# A nanobody against a Leptospira YbaB/EbfC protein

A phenylalanine closed the target's chain, its greasy ring sitting on a short loop beyond the last helix. The target was a YbaB/EbfC family nucleoid-associated protein from an unclassified Leptospira, possibly just one domain of it. All structures and binding outcomes here were computed, not measured.

Target: MFNNAKEKFENLKKMKRMRSQVKNLEKELLLVDFNGESKGGQVTCTMDGKFNIKKLDISETLISSKDKKNIEKYVAEAVSKALTAAQKGSADKIQEMGGLQNLGF

Starting nanobody: QVQLVETGGGLVQTGGSLRLSCKASGRSLFLYVFGWFRQAPGKERDFVAKIFWLVGTVTYADSVKGRFTISRDNASNMVYLLMNNLKPEDTAVYYCAAADLFRVGGINPEFYPYWGQGTQVTVSS

Co-folded model of the target and the binder:
Amino acid sequence: MFNNAKEKFENLKKMKRMRSQVKNLEKELLLVDFNGESKGGQVTCTMDGKFNIKKLDISETLISSKDKKNIEKYVAEAVSKALTAAQKGSADKIQEMGGLQNLGF
Amino acid sequence: QVQLVETGGGLVQTGGSLRLSCKASGRSLFLYVFGWFRQAPGKERDFVAKIFWLVGTVTYADSVKGRFTISRDNASNMVYLLMNNLKPEDTAVYYCAAADLFRVGGINPEFYPYWGQGTQVTVSS
């Protein structure tokens, strides 16, 4: 237990600032979008910085083809590319907000 | 939501080496911090090492720096602790733990919601 009320108060302020920075990071990651698309652009996928899929769009041309194998291939490709973009983008965003040291690492 | 299983503990002589493994299962571990903690008989759980999955940033307790290495493998969802130059004072139950980054995982065990069952490491003289 701290015997110095001033020191205890300053430590609590530091912890509150770190918690606020963590909360801001989480909000920022939810607000950014990362896109991936299949070759030819017939499927697109949008993810946020916490890796939620926000949108998956399959072109009418591809749907109309009724080619199950190609639909599955292009969906997997678009999702995989969106995931790669989200991984890099989220890592970059964490770095922009002062790196892991400022988040208590 | 995150399940952790440690393996690789055992009996080893002073100066020896051992590698602990932690299999993590769960959906999307990219924003998780994984830690190794240890608990000697009659003592509190002590921090050993941690790694942030997405970037691979690591932190070590001073008592293990230069001897222990934490790493992870994306393909297998494994976290490893390679322990070299083991000493009798390293004898403990070793635990794998996880927290999402937004809990500020730190070195304090109370901030980690997910734990394995532990694996015994015994270092003989």
């Amino acid at each position: 237990m701290f015997n110095n009320a001033k020191e205890k108060f300053e430590n609590l302020k530091k912890m509150k600032r770190m918690r606020s920075q963590v909360k801001n990071l989480e909000k920022e990651l939810l607000l950014v979008d990362f896109n991936g698309e299949s070759k030819g652009g017939q499927v697109t996928c949008t993810m946020d910085g916490k890796f939620n899929i926000k949108k998956l769009d399959i072109s009418e041309t591809l749907i109309s083809s009724k080619d199950k194998k190609n639909i599955e291939k292009y969906v997997a490709e678009a999702v995989s590319k969106a995931l790669t973009a989200a991984q890099k983008g989220s890592a970059d965003k964490i770095q922009e907000m002062g790196g892991l040291q400022n988040l208590g690492f | 939501q995150v399940q952790l299983v440690e393996t690789g503990g055992g009996l080893v002589q002073t100066g020896g080496s051992l590698r602990l493994s932690c299999k993590a299962s769960g959906r999307s571990l990219f924003l998780y911090v994984f830690g190794w903690f240890r608990q000697a008989p009659g003592k509190e759980r002590d921090f050993v090492a941690k790694i942030f999955w997405l970037v691979g940033t690591v932190t070590y307790a001073d008592s293990v720096k230069g001897r222990f290495t934490i790493s992870r493998d994306n393909a297998s969802n494994m976290v490893y602790l390679l322990m070299n130059n083991l000493k009798p004072e390293d004898t403990a139950v070793y635990y794998c733990a996880a927290a999402d980054l937004f809990r500020v995982g730190g070195i304090n065990p109370e901030f980690y919601p997910y734990w394995g069952q532990g694996t015994q490491v015994t270092v003989s003289s």

Numbering ran sequentially along each chain, without an antibody scheme. Every substitution was in the binder, and each mutant was built on and compared with the incumbent, the best design so far.

## CDR1 and CDR2 around the target's Phe51

The first mutant combined phenylalanine 30 to valine, arginine 103 to tryptophan and phenylalanine 111 to tryptophan. In CDR1, Phe30 had rested on the target's Phe51 and Gln87; in CDR3, Phe111 had grazed its Arg19 and Arg103 had no steady partner. Predicted affinity fell sharply. No reliable complex emerged, and the substitutions could not be judged separately.

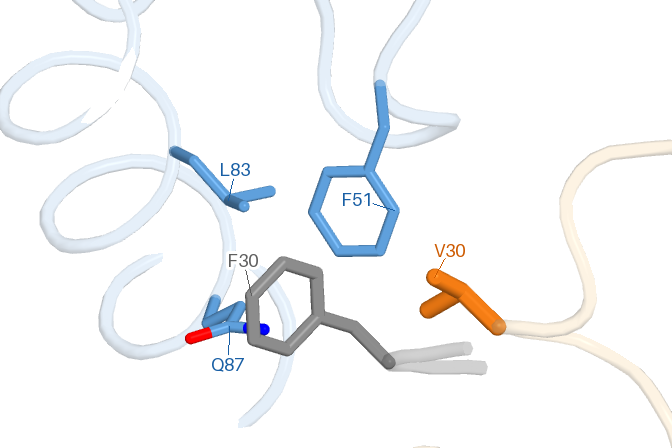
Phenylalanine 30 to valine near target Phe51, Leu83 and Gln87, with the old side chain gray, the new one orange and target residues blue. These views use one predicted model apiece and draw its polar contacts as dashes; the description keeps to bonds found in a majority of the models.

Leucine 54 to aspartate altered a CDR2 side chain lying against the target's Gln87, Ser90 and Ala91. This mutant was expected to be a much weaker binder. Its placement became uncertain, probably because a charge pressed against that helix would lose water without finding a partner.

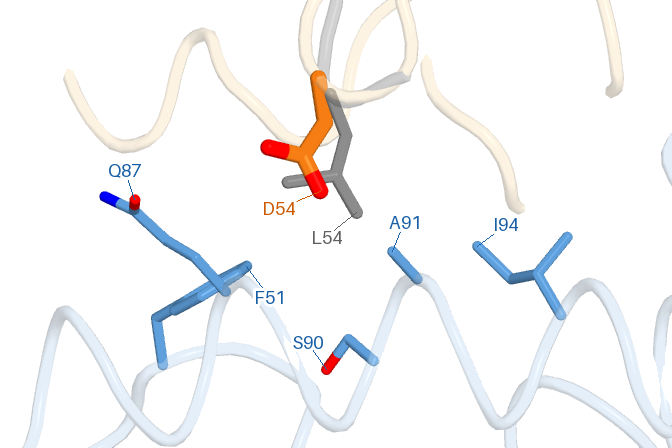
Leucine 54 to aspartate, overlaid on the earlier pose, near target Gln87, Ser90 and Ala91.

## CDR3 and the target's tail

Glycine 105 to proline changed a CDR3 position with no lasting target contact. Predicted affinity rose, making this the incumbent. Proline made no steady contact either, though its ring may have stiffened the loop in a useful shape.

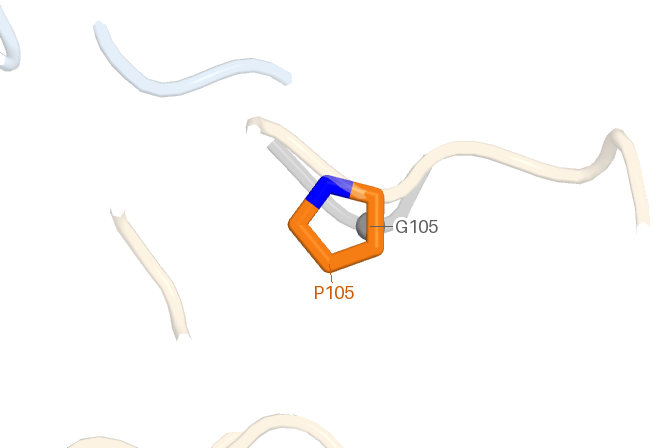
Glycine 105 to proline, with no target residue close enough to draw.

Phenylalanine 52 to leucine came with phenylalanine 111 to aspartate. In CDR2, Phe52 had touched the target's Ile94, Leu100 and Phe105, while Phe111 now had no steady partner. The mutant was predicted to bind more tightly, and both substitutions were kept. Leu52 retained only Phe105 and Asp111 stayed clear, but binder Val104 gained the target's Leu103. A smaller side chain perhaps let the tail settle differently, although neither substitution was tested alone.

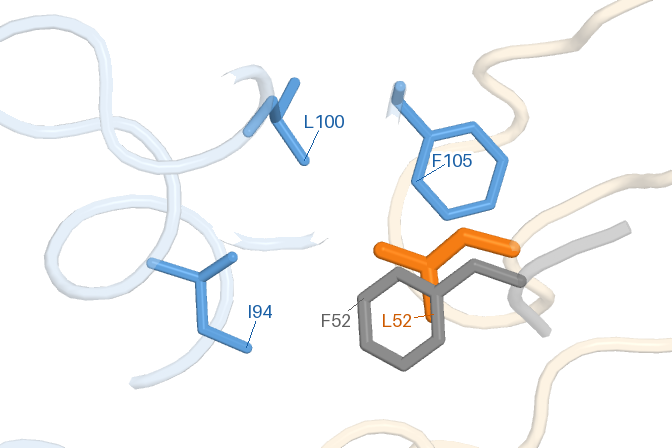
Phenylalanine 52 to leucine beside target Ile94, Leu100 and Phe105.

## The flanking contacts of CDR1 and CDR3

Leucine 31 to proline was paired with phenylalanine 102 to leucine. Leu31 had leaned on the target's Lys50 and Phe51, and Phe102 had covered its Val22, Leu25, Glu26 and Leu29. Predicted affinity was far lower. The model found no dependable arrangement; proline may have distorted CDR1 while leucine filled less of the helical patch.

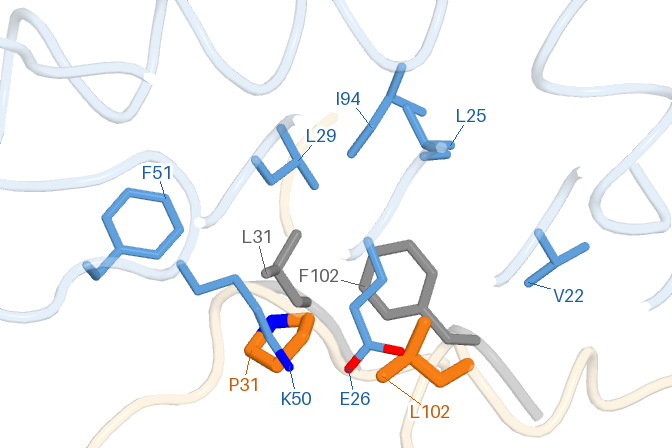
Phenylalanine 102 to leucine and leucine 31 to proline, overlaid on the earlier pose, near target Val22, Glu26, Leu29 and Phe51.

Phenylalanine 30 to glycine and valine 33 to isoleucine both lay in CDR1, where Phe30 had met the target's Phe51 and Gln87, and Val33 its Phe105. Together they were expected to help, and both were carried forward. Gly30 only brushed Phe51, but Ile33 reached Leu103 as well as Phe105. Binder Lys50 moved its hydrogen bond from the target's Gly104 backbone to that of Leu103, and binder Thr59 took over Gly104. Binder Val55 gained the target's Leu100, while Phe102 lost its Leu25. A better grip on the tail plausibly outweighed the missing ring.

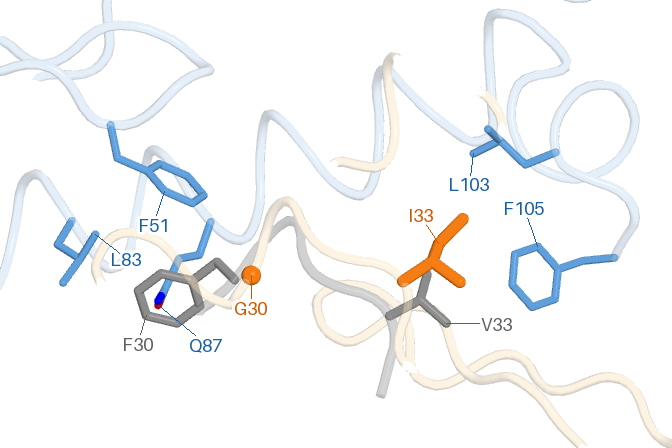
Phenylalanine 30 to glycine and valine 33 to isoleucine near target Phe51, Gln87, Leu103 and Phe105.

## CDR2 and its neighbouring loops

Three substitutions came together in CDR2: lysine 50 to glutamate, leucine 54 to glutamine and threonine 57 to isoleucine. Lys50 had bonded to the target's Leu103 backbone and touched its Phe105, Leu54 had spanned its Phe51, Gln87, Ser90 and Ala91, and Thr57 had met its Leu100 and Phe105. Predicted affinity fell steeply. No convincing pose remained. Glutamate could not donate lysine's hydrogen bond, and glutamine made a greasy contact polar, so either might have contributed.

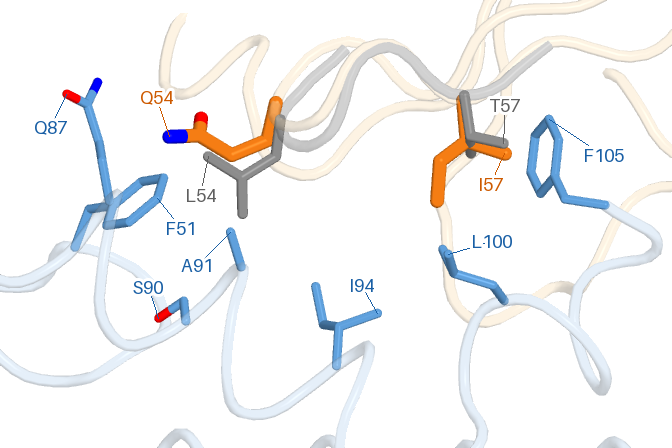
Leucine 54 to glutamine and threonine 57 to isoleucine, overlaid on the earlier pose, near target Phe51, Ala91, Leu100 and Phe105.

Serine 28 to asparagine in CDR1 accompanied arginine 103 to aspartate and asparagine 108 to serine in CDR3. Ser28 had skimmed the target's Lys50 and Phe51, Arg103 had grazed its Arg19, and Asn108 had no steady contact. The result was expected to be a stronger binder and became the incumbent. Asn28 settled against Phe51, while Asp103 and Ser108 held no partner. Closer packing or less repulsion from Arg19 could have been responsible.

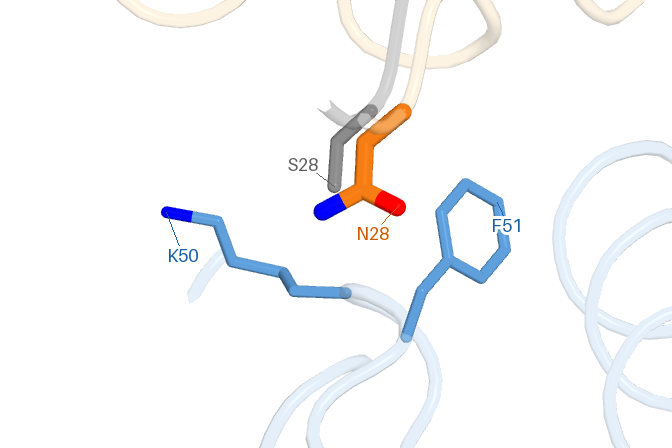
Serine 28 to asparagine beside target Lys50 and Phe51.

Isoleucine 51 to valine and leucine 54 to phenylalanine changed, respectively, a faint contact with the target's Phe105 and the packing on its Phe51, Gln87, Ser90 and Ala91. The pair was predicted to bind far more weakly. Val51 still grazed Phe105 and Phe54 added Ile94, but binder Ile33 and Lys50 both lost the target's Leu103. The larger ring may have shifted the fit at the tail's expense.

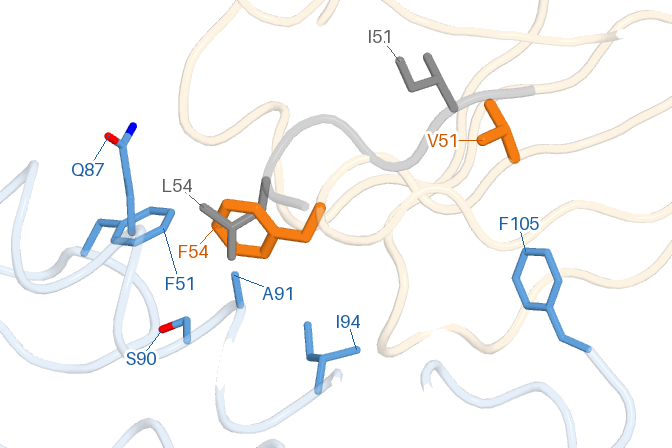
Leucine 54 to phenylalanine and isoleucine 51 to valine near target Phe51, Ala91, Ile94 and Phe105.

## CDR3 on the first helix, CDR1 at the edge

Valine 104 to glycine was tried with isoleucine 107 to serine. Val104 had rested on the target's Arg19, Val22 and Leu103, while Ile107 had no steady partner. Predicted affinity was essentially unchanged, and the incumbent stayed. Gly104 only skimmed those residues, Ser107 stayed clear, and binder Leu101 lost Leu103. The target's Lys23 gained a salt bridge with binder Asp103 and a hydrogen bond to the Phe102 backbone, perhaps offsetting the lost packing.

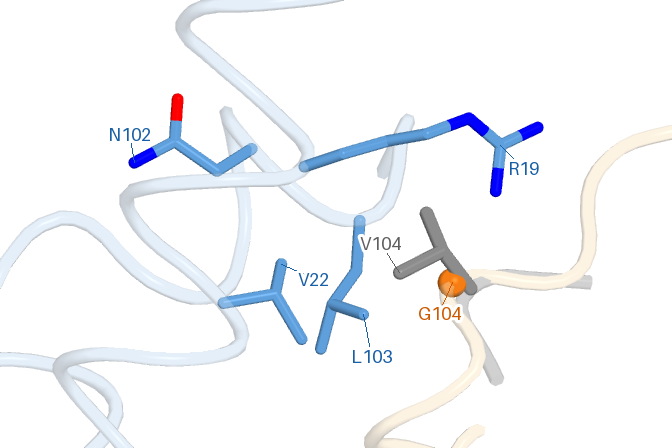
Valine 104 to glycine near target Arg19, Val22 and Leu103.

Asparagine 28 to arginine joined phenylalanine 102 to leucine. Asn28 had touched the target's Phe51, and Phe102 its Val22, Glu26, Leu29 and Lys50. This combination was expected to hurt. Arg28 kept Phe51 and bonded to the target's Asn52, but Leu102 lost Val22 and Leu29, and binder Ile33 and Lys50 released Leu103. Leucine seemed too small for the patch, though arginine may have shared the cost.

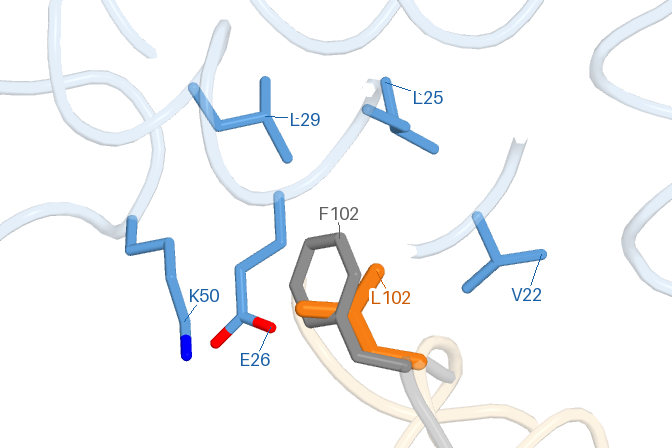
Phenylalanine 102 to leucine near target Val22, Glu26, Leu29 and Lys50.

Asparagine 28 to methionine, alone, changed the same contact with the target's Phe51. Predicted affinity was lower. Met28 still lay on that ring, yet binder Ile33 and Lys50 lost the target's Leu103. The local contacts did not explain this distant effect.

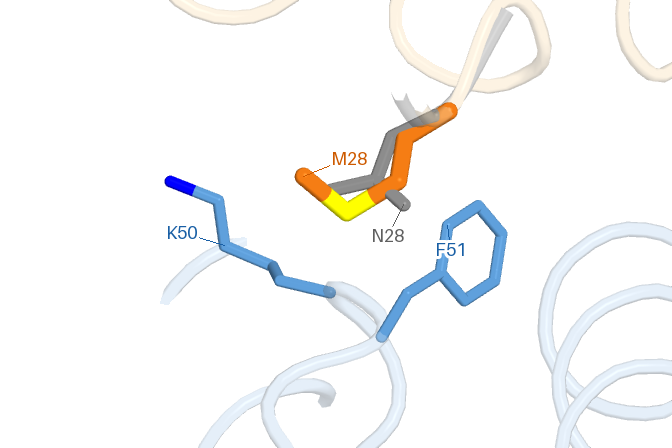
Asparagine 28 to methionine beside target Lys50 and Phe51.

## The last helix and the tail

Valine 55 to isoleucine in CDR2 was combined with valine 104 to glycine. Val55 had touched the target's Ala91, Gln95 and Leu100, and Val104 its Arg19, Val22 and Leu103. Predicted affinity fell. Ile55 traded Leu100 for Ile94, and Gly104 merely brushed Arg19. Glycine had been tolerated earlier, which cast suspicion on isoleucine, but the compensating Lys23 bonds did not appear this time.

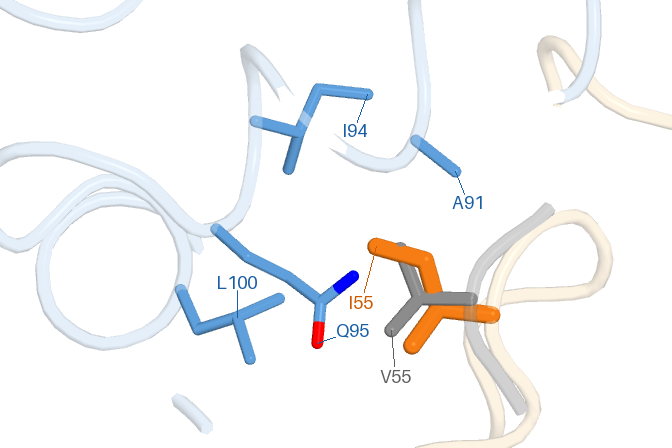
Valine 55 to isoleucine among target Ala91, Ile94, Gln95 and Leu100.

Another mutant carried asparagine 28 to isoleucine, lysine 50 to tyrosine and threonine 59 to tryptophan. Asn28 had met the target's Phe51, Lys50 its Leu103 backbone and Phe105, and Thr59 its Gly104 backbone. A much weaker binder was expected. Ile28 added the target's Leu83 and Tyr50 preserved lysine's contacts, but Trp59 exchanged the hydrogen bond for packing on Phe105. Binder Ile33 and Leu52 both lost that ring, suggesting that the new aromatics crowded them out.

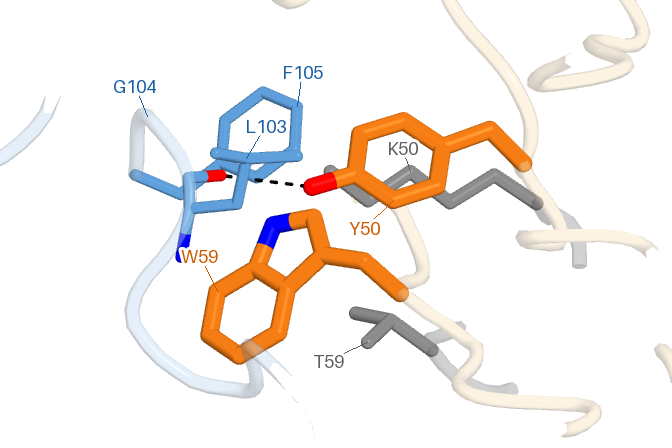
Lysine 50 to tyrosine and threonine 59 to tryptophan beside target Leu103, Gly104 and Phe105.

Asparagine 28 to leucine and threonine 57 to tyrosine replaced side chains touching, respectively, the target's Phe51 and its Leu100 and Phe105. The mutant was predicted to bind more weakly. Leu28 added the target's Leu83 and Tyr57 its Leu103, but binder Ile33 and Lys50 lost Leu103. Methionine 28 alone had done the same, so tyrosine was not necessarily the cause.

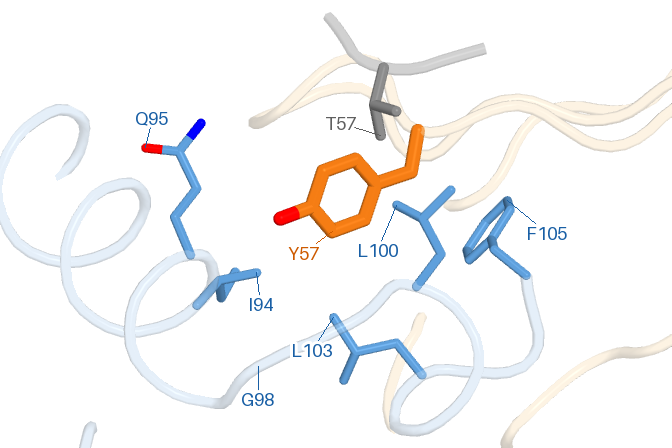
Threonine 57 to tyrosine near target Leu100, Leu103 and Phe105.

Threonine 59 to serine came with phenylalanine 102 to tryptophan. Thr59 had bonded to the target's Gly104 backbone, and Phe102 had covered its Val22, Glu26, Leu29 and Lys50. These were expected to hurt. Trp102 added Leu25, while Ser59 touched Phe105 without the hydrogen bond, and binder Ile33 and Lys50 lost Leu103. Broader helix coverage apparently did not repay a looser tail.

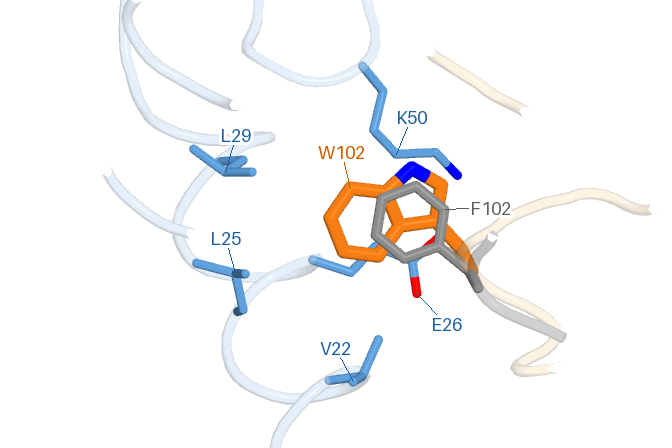
Phenylalanine 102 to tryptophan near target Val22, Leu25, Glu26 and Leu29.

## Leucines across the binding loops

Leucine 31 to serine, leucine 54 to isoleucine and valine 58 to leucine were made together. Leu31 had rested on the target's Lys50 and Phe51, Leu54 on its Phe51, Gln87, Ser90 and Ala91, and Val58 had grazed its Phe105. Predicted affinity dropped a long way. Leu58 remained peripheral, but Ser31 hardly reached Phe51 and Ile54 lost it, probably leaving that ring poorly covered.

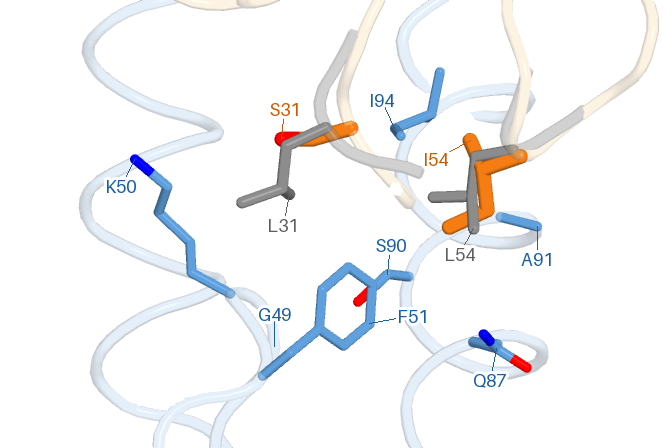
Leucine 54 to isoleucine and leucine 31 to serine near target Lys50, Phe51, Gln87 and Ala91.

Leucine 54 to isoleucine was also paired with leucine 101 to histidine. Leu54 had held the same patch, and Leu101 in CDR3 had touched the target's Leu103. Predicted affinity was much lower. Neither new residue kept a steady contact, and both hydrogen bonds to the tail's backbone vanished. Isoleucine's earlier branching and histidine's polarity may both have fitted poorly.

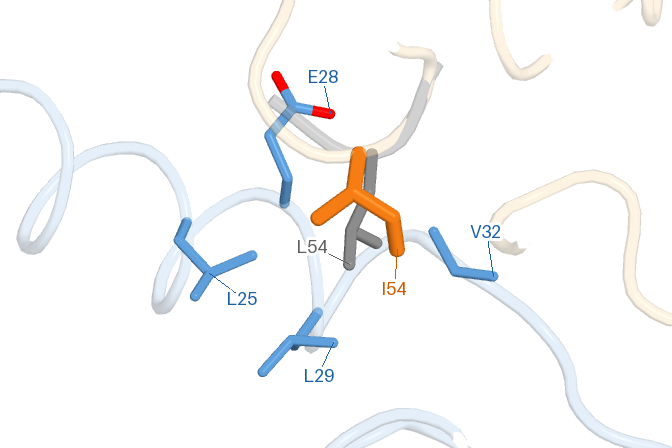
Leucine 54 to isoleucine, with the old binder overlaid on the new pose, near target Leu25, Glu28, Leu29 and Val32.

## What the target wanted from a binder

The best design was the incumbent carrying Asn28, Gly30, Ile33, Leu52, Asp103, Pro105, Ser108 and Asp111. It was predicted to bind far more tightly than the starting nanobody, with a confidently modelled interface.

Best design: QVQLVETGGGLVQTGGSLRLSCKASGRNLGLYIFGWFRQAPGKERDFVAKILWLVGTVTYADSVKGRFTISRDNASNMVYLLMNNLKPEDTAVYYCAAADLFDVPGISPEDYPYWGQGTQVTVSS

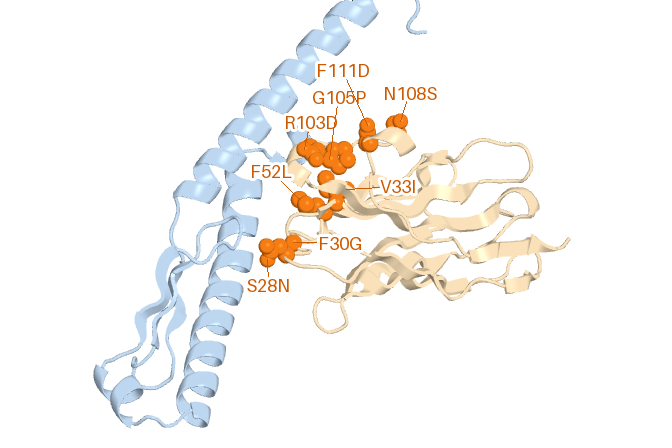
The whole complex, with the target pale blue, the binder pale orange and side chains differing from the start as orange spheres.

The predictions favored holding the target's tail, from Leu100 to Phe105, with modest side chains: binder Ile33, Leu52, Val55, Thr57 and Leu101. Binder Lys50 and Thr59 supplied hydrogen bonds to its backbone. Many mutants with lower predicted affinity gained contacts elsewhere while loosening their hold on the target's Leu103.

Around the target's Phe51, the predictions favored binder Leu31, a small polar Asn28 and especially Leu54. Every mutant replacing Leu54 was predicted to be far weaker, though only aspartate was tested alone. On the first helix they favored binder Phe102, whose ring covered the target's Val22 and Leu29. They argued against charge at binder position 54, long or greasy side chains at 28, resizing the ring at 102, and added aromatic bulk around the tail, with the caution that most of these substitutions were seen only in combination.